# Substitutions in a minibinder against a DUF1893 protein

A methionine near the C-terminus of the target, a DUF1893 domain-containing protein from Bacteroidales, lies among the helices and loops where this 65-residue minibinder docks. All structures and outcomes here are computed predictions, assessed at the interface rather than measured.

Target: MMGELVSLLHEGGYSLVLQKDGKIHTFSERGVADLYRLRSENPELLQGAFLADKVVGKGVAALMILGGVAELHADVISEPALSLLAESPVRVSYGEKVPSIRNRARTGFCPLETLCKDAKTAAQCLPLIDEFVNSMKK

Starting binder: SNESEAGRKRRKFRAKQRMAFKIAGGQANRDDLFRRIRAARDTDDLYDILVEIARQFPGEEAYFQ

Predicted starting complex, target first:
């Protein structure tokens, strides 16, 4: 099951593949944007879902926990994200663990990694994620 | 709801500016970003700076489309 989602993620060029109740959904927008929208508009889709995702930082992990995701495979996961997930019922596998999510040039840290650095729970991350998402609307 | 319109705008600007400083602190060019954030006139100036940073991270650039 997870192996099929991971294969689709890689072969299809998607950023996120989600399976819920035997149905597969694919997303090409990255990271927290799709999860943030799904949590607001289609929360039932996340509850009990199986997710394959390319890059998982702490903000994305928080949304998955709050959404009730059952299982996650991440190609790349940050240590802060994994620490948060370890306190949740989410089953996690990953290809590579990194200290933090950085840009390709390694000249900076992901904004949500920075904003959520001191949060101890997924619930504490949510208002920070809300603030970030709302600040990005023109 | 007791806050004036001008007060609400100033509060929103200051909140966004504080967040921008925090995000900029995680970047190698933070001193340049700090100067630009300090010089920002409104939330549109701050938005442009935040977009510049976020475009470097595929998982966060989707917010700006």
């Amino acid at each position: 099951m997870m192996g099929e989602l991971v294969s689709l993620l890689h072969e299809g060029g998607y950023s996120l593949v989600l399976q819920k109740d035997g149905k597969i959904h694919t997303f090409s927008e990255r990271g927290v944007a799709d999860l943030y929208r799904l949590r607001s508009e289609n929360p039932e889709l996340l509850q009990g879902a199986f997710l394959a995702d390319k890059v998982v930082g702490k903000g994305v992990a928080a949304l998955m926990i709050l959404g009730g995701v059952a299982e996650l495979h991440a190609d790349v996961i940050s240590e802060p994200a994994l620490s948060l997930l370890a306190e949740s019922p989410v089953r996690v596998s990953y290809g590579e663990k990194v200290p933090s999510i950085r840009n390709r040039a390694r000249t900076g840290f992901c904004p949500l990694e920075t904003l959520c650095k001191d949060a101890k729970t997924a619930a504490q991350c949510l208002p920070l994620i809300d603030e970030f998402v709302n600040s990005m609307k023109k | 709801s007791n806050e004036s319109e001008a007060g609400r705008k100033r509060r929103k600007f200051r909140a966004k500016q504080r967040m921008a400083f925090k995000i900029a602190g995680g970047q190698a060019n933070r001193d340049d970003l700090f100067r630009r954030i300090r010089a920002a006139r409104d939330t549109d100036d701050l938005y442009d700076i935040l977009v510049e940073i976020a475009r470097q991270f595929p998982g966060e650039e989707a917010y700006f489309q």

That methionine is M136. Substituted residues always belong to the binder, and the residues they touch to the target. Each mutant is built on and compared with the current lead, initially the starting binder.

1. G26E, L50A and F64M change a helix 1 glycine whose backbone hydrogen-bonds to F109, and two residues resting on M136. The combination is predicted to be harmful. E26 adds packing against F109 and T114 and M64 keeps M136, but A50 nearly loses it, and binder I23 leaves F132. Thinner hydrophobic packing may outweigh the gain.

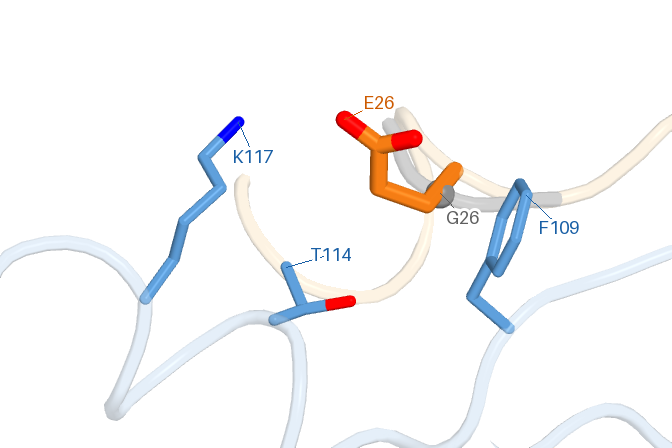
G26E beside target F109, T114 and K117, with the old side chain gray, the new one orange and target residues blue. Each close-up shows one of several predicted models, with close polar atoms joined by dashes; the discussion ignores those that don't recur across predictions.

2. G26A alone adds a methyl to the glycine bonded to F109. This is predicted to be helpful and becomes the current lead. Alanine keeps the bond and lies against F109 and T114, probably filling a small gap while steadying the helix.

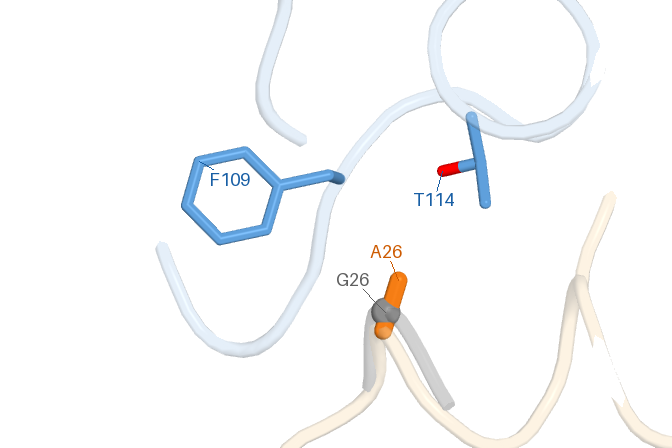
G26A with target F109 and T114.

3. E60L and F64I come together. In the current lead, E60 of helix 4 touches I101 and C110 and bonds to the backbone of target G57, while F64 grazes M136. Predicted to be helpful, the pair is carried forward. L60 settles against P111, L112 and F132, whereas I64 remains marginal. Matching leucine to that nonpolar patch is the likelier cause, though neither substitution is isolated.

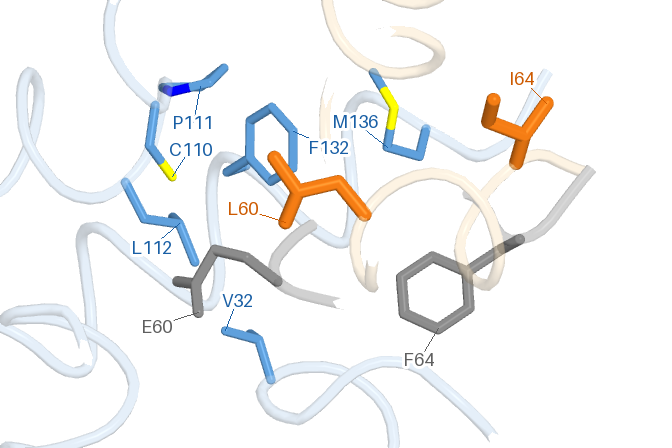
E60L and F64I, the old binder overlaid on the new pose, with target P111, L112, F132 and M136.

4. P58W, G59Y and I64F enlarge a proline lying on R30, a glycine skimming R30 and A33, and an isoleucine near M136. The result is predicted to be harmful. W58 reaches K54, Y59 meets V55, I101 and C110, and F64 regains M136, but binder L60 loses L112 and binder Q65 loses M136 and K137. The rings may displace helix 4.

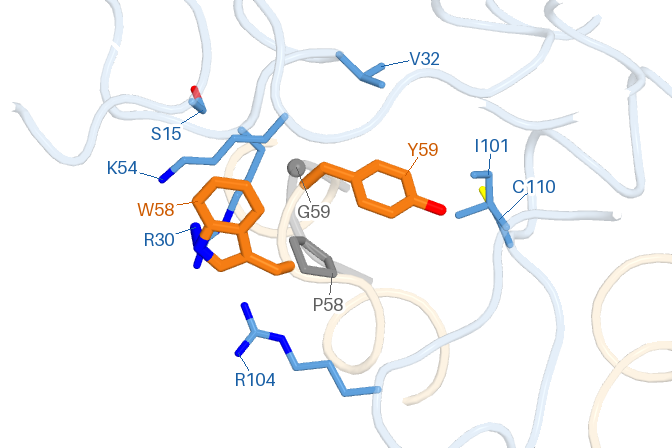
G59Y and P58W among target R30, K54, I101 and C110.

5. V51F replaces a helix 3 valine seated on M136. It is predicted to be harmful. Despite its size, phenylalanine hardly reaches M136, suggesting that a ring fits this space poorly.

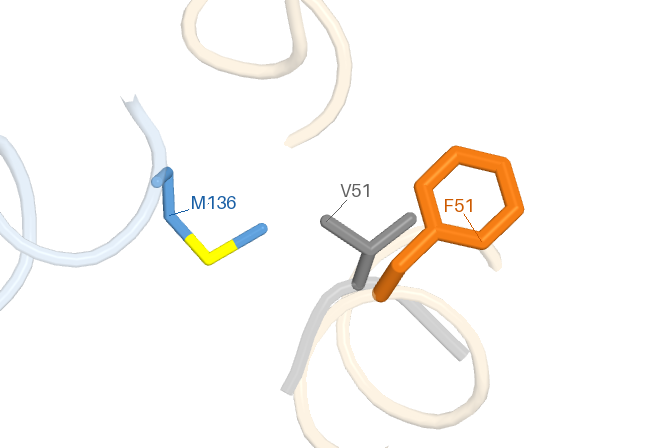
V51F beside target M136.

6. Y47D, Q56T and Y63M alter three contacts: Y47 covers M136 through K138, Q56 bonds to N103, and Y63 touches V32, A33, Y36, V133 and M136, bonding to the first two backbones. The set is predicted to be harmless, and the current lead stays. D47 bonds to S135, T56 retains N103, and M63 keeps the packing, so the Y63 hydrogen bonds appear dispensable.

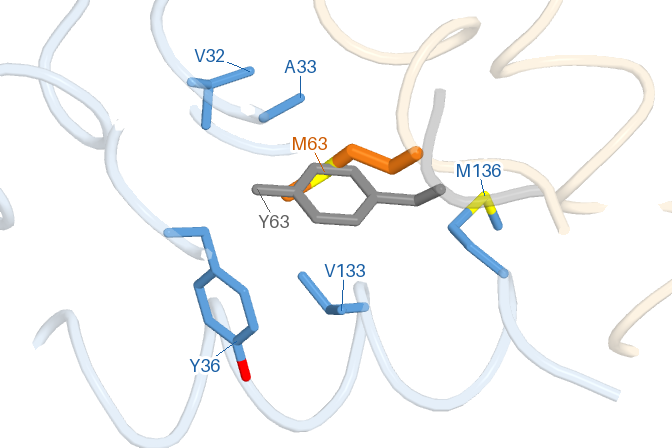
Y63M with target V32, A33, Y36, V133 and M136.

7. Y47E exchanges the helix 3 ring along M136, K137 and K138 for a carboxylate. The swap is predicted to be harmful. Glutamate only brushes S135 and K138. Lost packing probably explains this; the earlier aspartate may have been offset by its S135 bond or its companion substitutions.

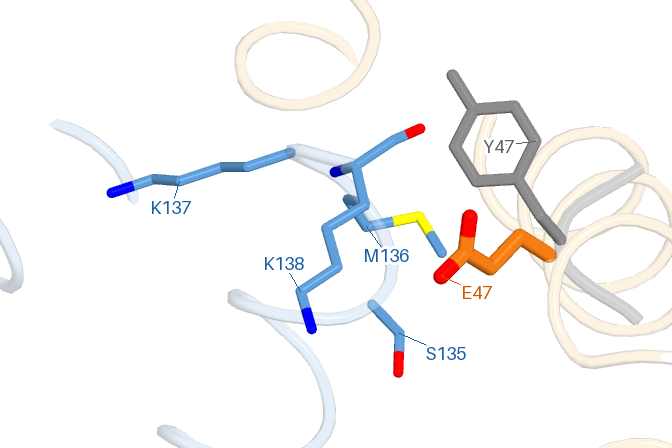
Y47E along target S135 to K138.

8. G59E gives a side chain to the glycine bordering R30 and A33. It is predicted to be neutral and is not kept. Glutamate approaches R30, I101 and their neighbours without engaging any firmly.

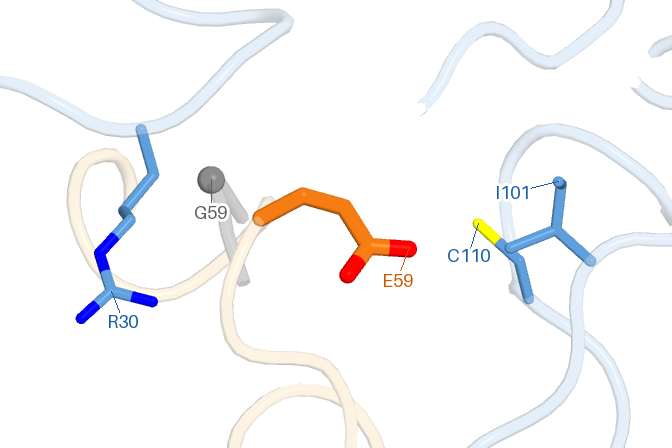
G59E near target R30, I101 and C110.

9. I23V, A26K and I53F change an isoleucine on P111, L115 and F132, the alanine on F109 and T114, and an isoleucine just reaching P111. Together they are predicted to be very harmful. V23 loses F132, K26 sits close to target K117, and F53 gains nothing. Charge repulsion and reduced packing could both contribute.

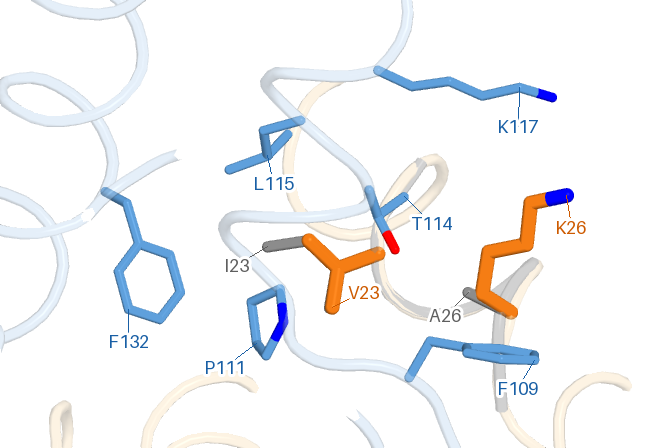
A26K and I23V with target F109, T114, K117 and F132.

10. K16M, Y47F and Y63F remove polar groups from residues touching, respectively, S135, the M136 to K138 stretch, and the pocket around V32 and V133. This mutant is predicted to be helpful and takes over as the current lead. All three keep their packing, and binder L50 returns to M136. Burying fewer polar atoms may outweigh the lost Y63 hydrogen bonds, though the credit cannot be divided.

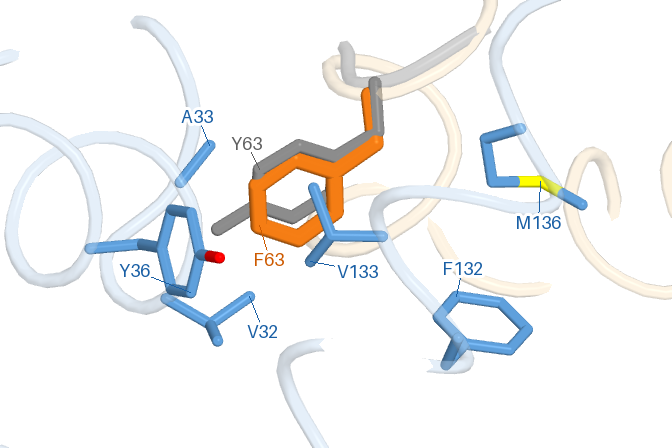
Y63F among target V32, A33, Y36, V133 and M136.

11. F57M and L60V trim a loop ring spanning R102, N103 and F109 through P111, and the leucine on P111, L112 and F132. They are predicted to be harmless but are not retained. M57 keeps N103, C110 and P111 and adds I101, while V60 holds the same patch. Both sites seem to accept other hydrophobic shapes.

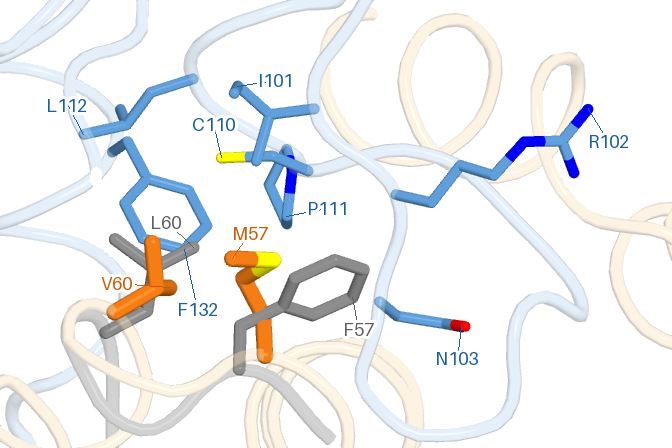
F57M and L60V with target I101, N103, C110, P111, L112 and F132.

12. F47Y restores the hydroxyl beside M136 through K138, and P58D replaces the proline on R30. The predicted effect is neutral, leaving the current lead in place. Y47 packs as phenylalanine does, and D58 trades R30 for a salt bridge with R104, apparently an even exchange.

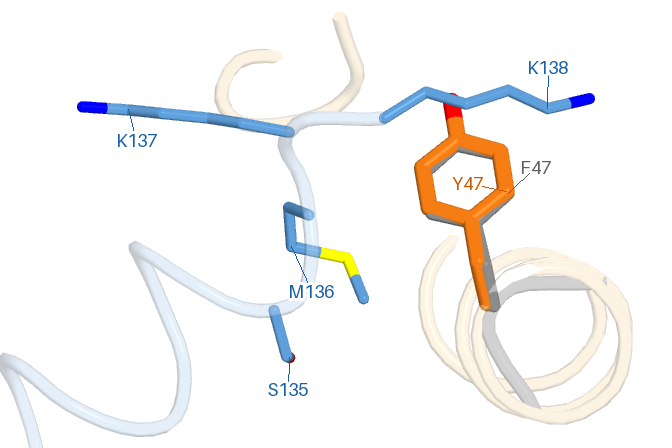
F47Y along target S135 to K138.

13. F63L removes the ring touching V32, A33, Y36, V133 and M136. It is predicted to be harmless, and the current lead stands. Leucine gives up Y36 but finds F132, suggesting that hydrophobic bulk matters here more than aromaticity.

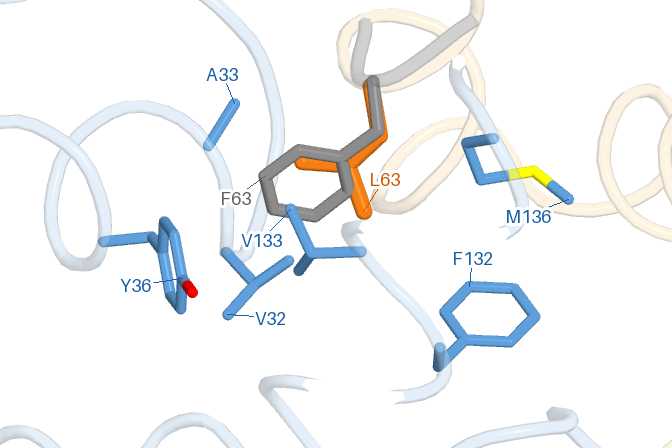
F63L with target V32, A33, Y36, F132, V133 and M136.

14. D44L takes the charge off a helix 3 residue lying against K138. Predicted to be neutral, it is not carried forward. Leucine makes the same contact, which seems not to depend on charge.

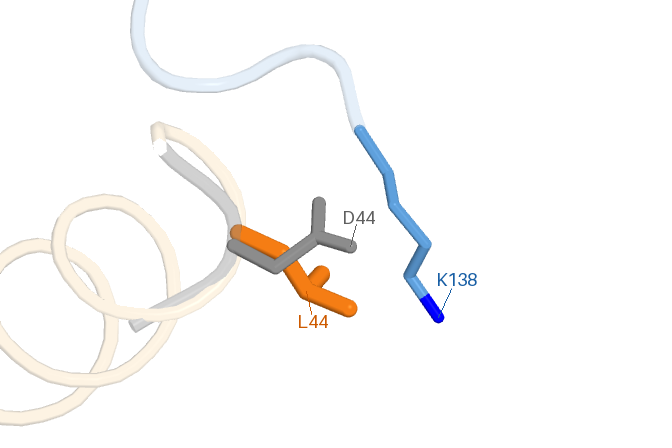
D44L beside target K138.

15. A15R lengthens a helix 1 alanine that scarcely reaches E131. The prediction is again neutral, so alanine stays. Arginine leans on E131 without forming a salt bridge, perhaps too loosely to matter.

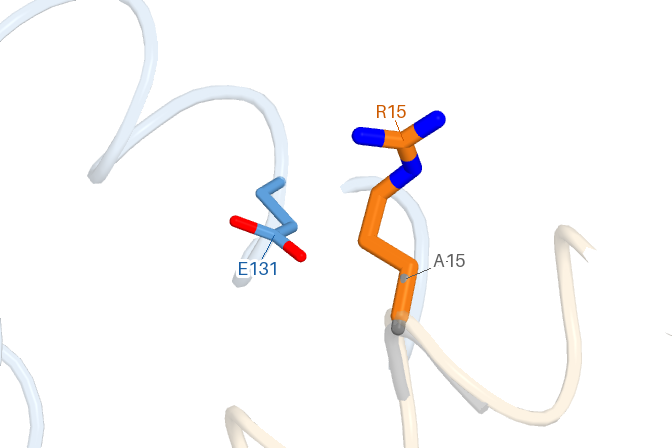
A15R beside target E131.

16. M19L, A26L and F47Q change the methionine on L115, E131 and F132, the alanine on F109 and T114, and the ring on M136 through K138. The trio is predicted to be harmful. L19 loses F132, L26 keeps its partners, and Q47 bonds to the target backbone but packs only against K138. Those bonds probably fail to repay the lost nonpolar contact.

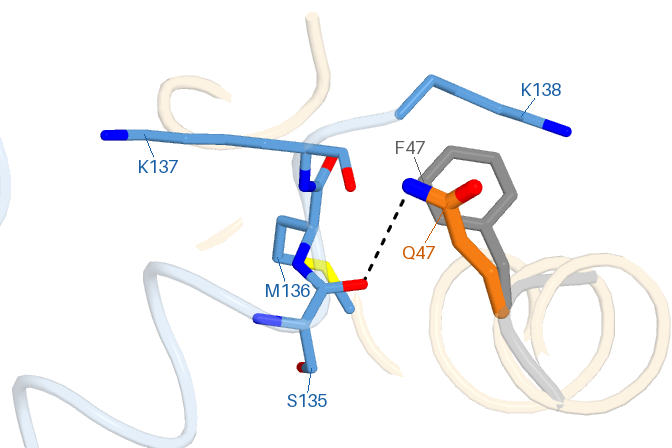
F47Q along target S135 to K138.

17. Q27E, I53W and F63D replace a loop glutamine on G108 and the F109 backbone, the isoleucine near P111, and the ring in the V32 pocket. This mutant is predicted to be severely harmful. E27 and W53 contact much as before, but D63 has no stable partner and binder A26 loses its F109 bond. A charge facing the nonpolar pocket is the likeliest cause, though it is not tested alone.

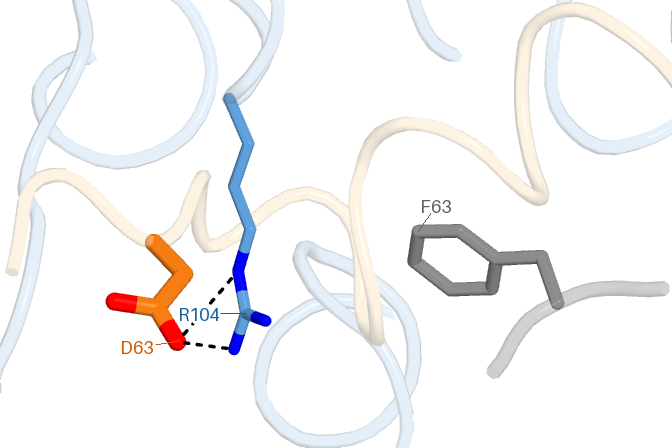
F63D, the old binder overlaid on the new pose, with target R104.

18. A62L extends a helix 4 alanine at the fringe of E29 and A33. It is predicted to be harmless and is not adopted. Leucine rests on E29, R30 and A33; the contacts do not explain why this brings no gain.

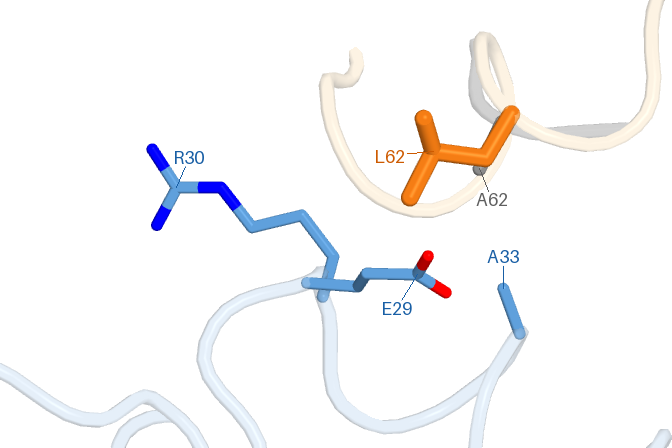
A62L with target E29, R30 and A33.

The best design overall is mutant 10, which carries K16M, G26A, Y47F, E60L, Y63F and F64I. It is predicted to be far better than the start, with a confidently modelled interface.

Final binder: SNESEAGRKRRKFRAMQRMAFKIAGAQANRDDLFRRIRAARDTDDLFDILVEIARQFPGLEAFIQ

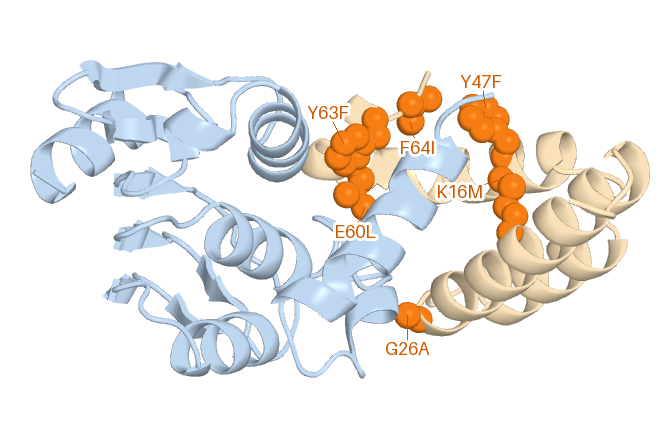
The final complex, target pale blue and binder pale orange, with side chains that differ from the start as orange spheres.

The predictions favor a binder that covers two adjoining nonpolar surfaces. Binder M19, I23, F57 and L60 share the patch formed by target P111, L112, L115 and F132. Methionine at 57 and valine at 60 are tolerated together, whereas mutants in which 19 or 23 loses F132 fare worse. Around target M136, the preference is for an aromatic ring at binder position 47, a compact valine at 51, and a hydrophobe such as phenylalanine or leucine at 63.

Binder residues 26 to 28 hydrogen-bond to the target backbone at T107 and F109, with alanine favored at 26. Glutamate at 47 and phenylalanine at 51 are each disfavored alone. Combined substitutions also argue against charge at 26 or 63 and large rings at 58 and 59, while extra contacts from 15 or 62 bring no predicted benefit.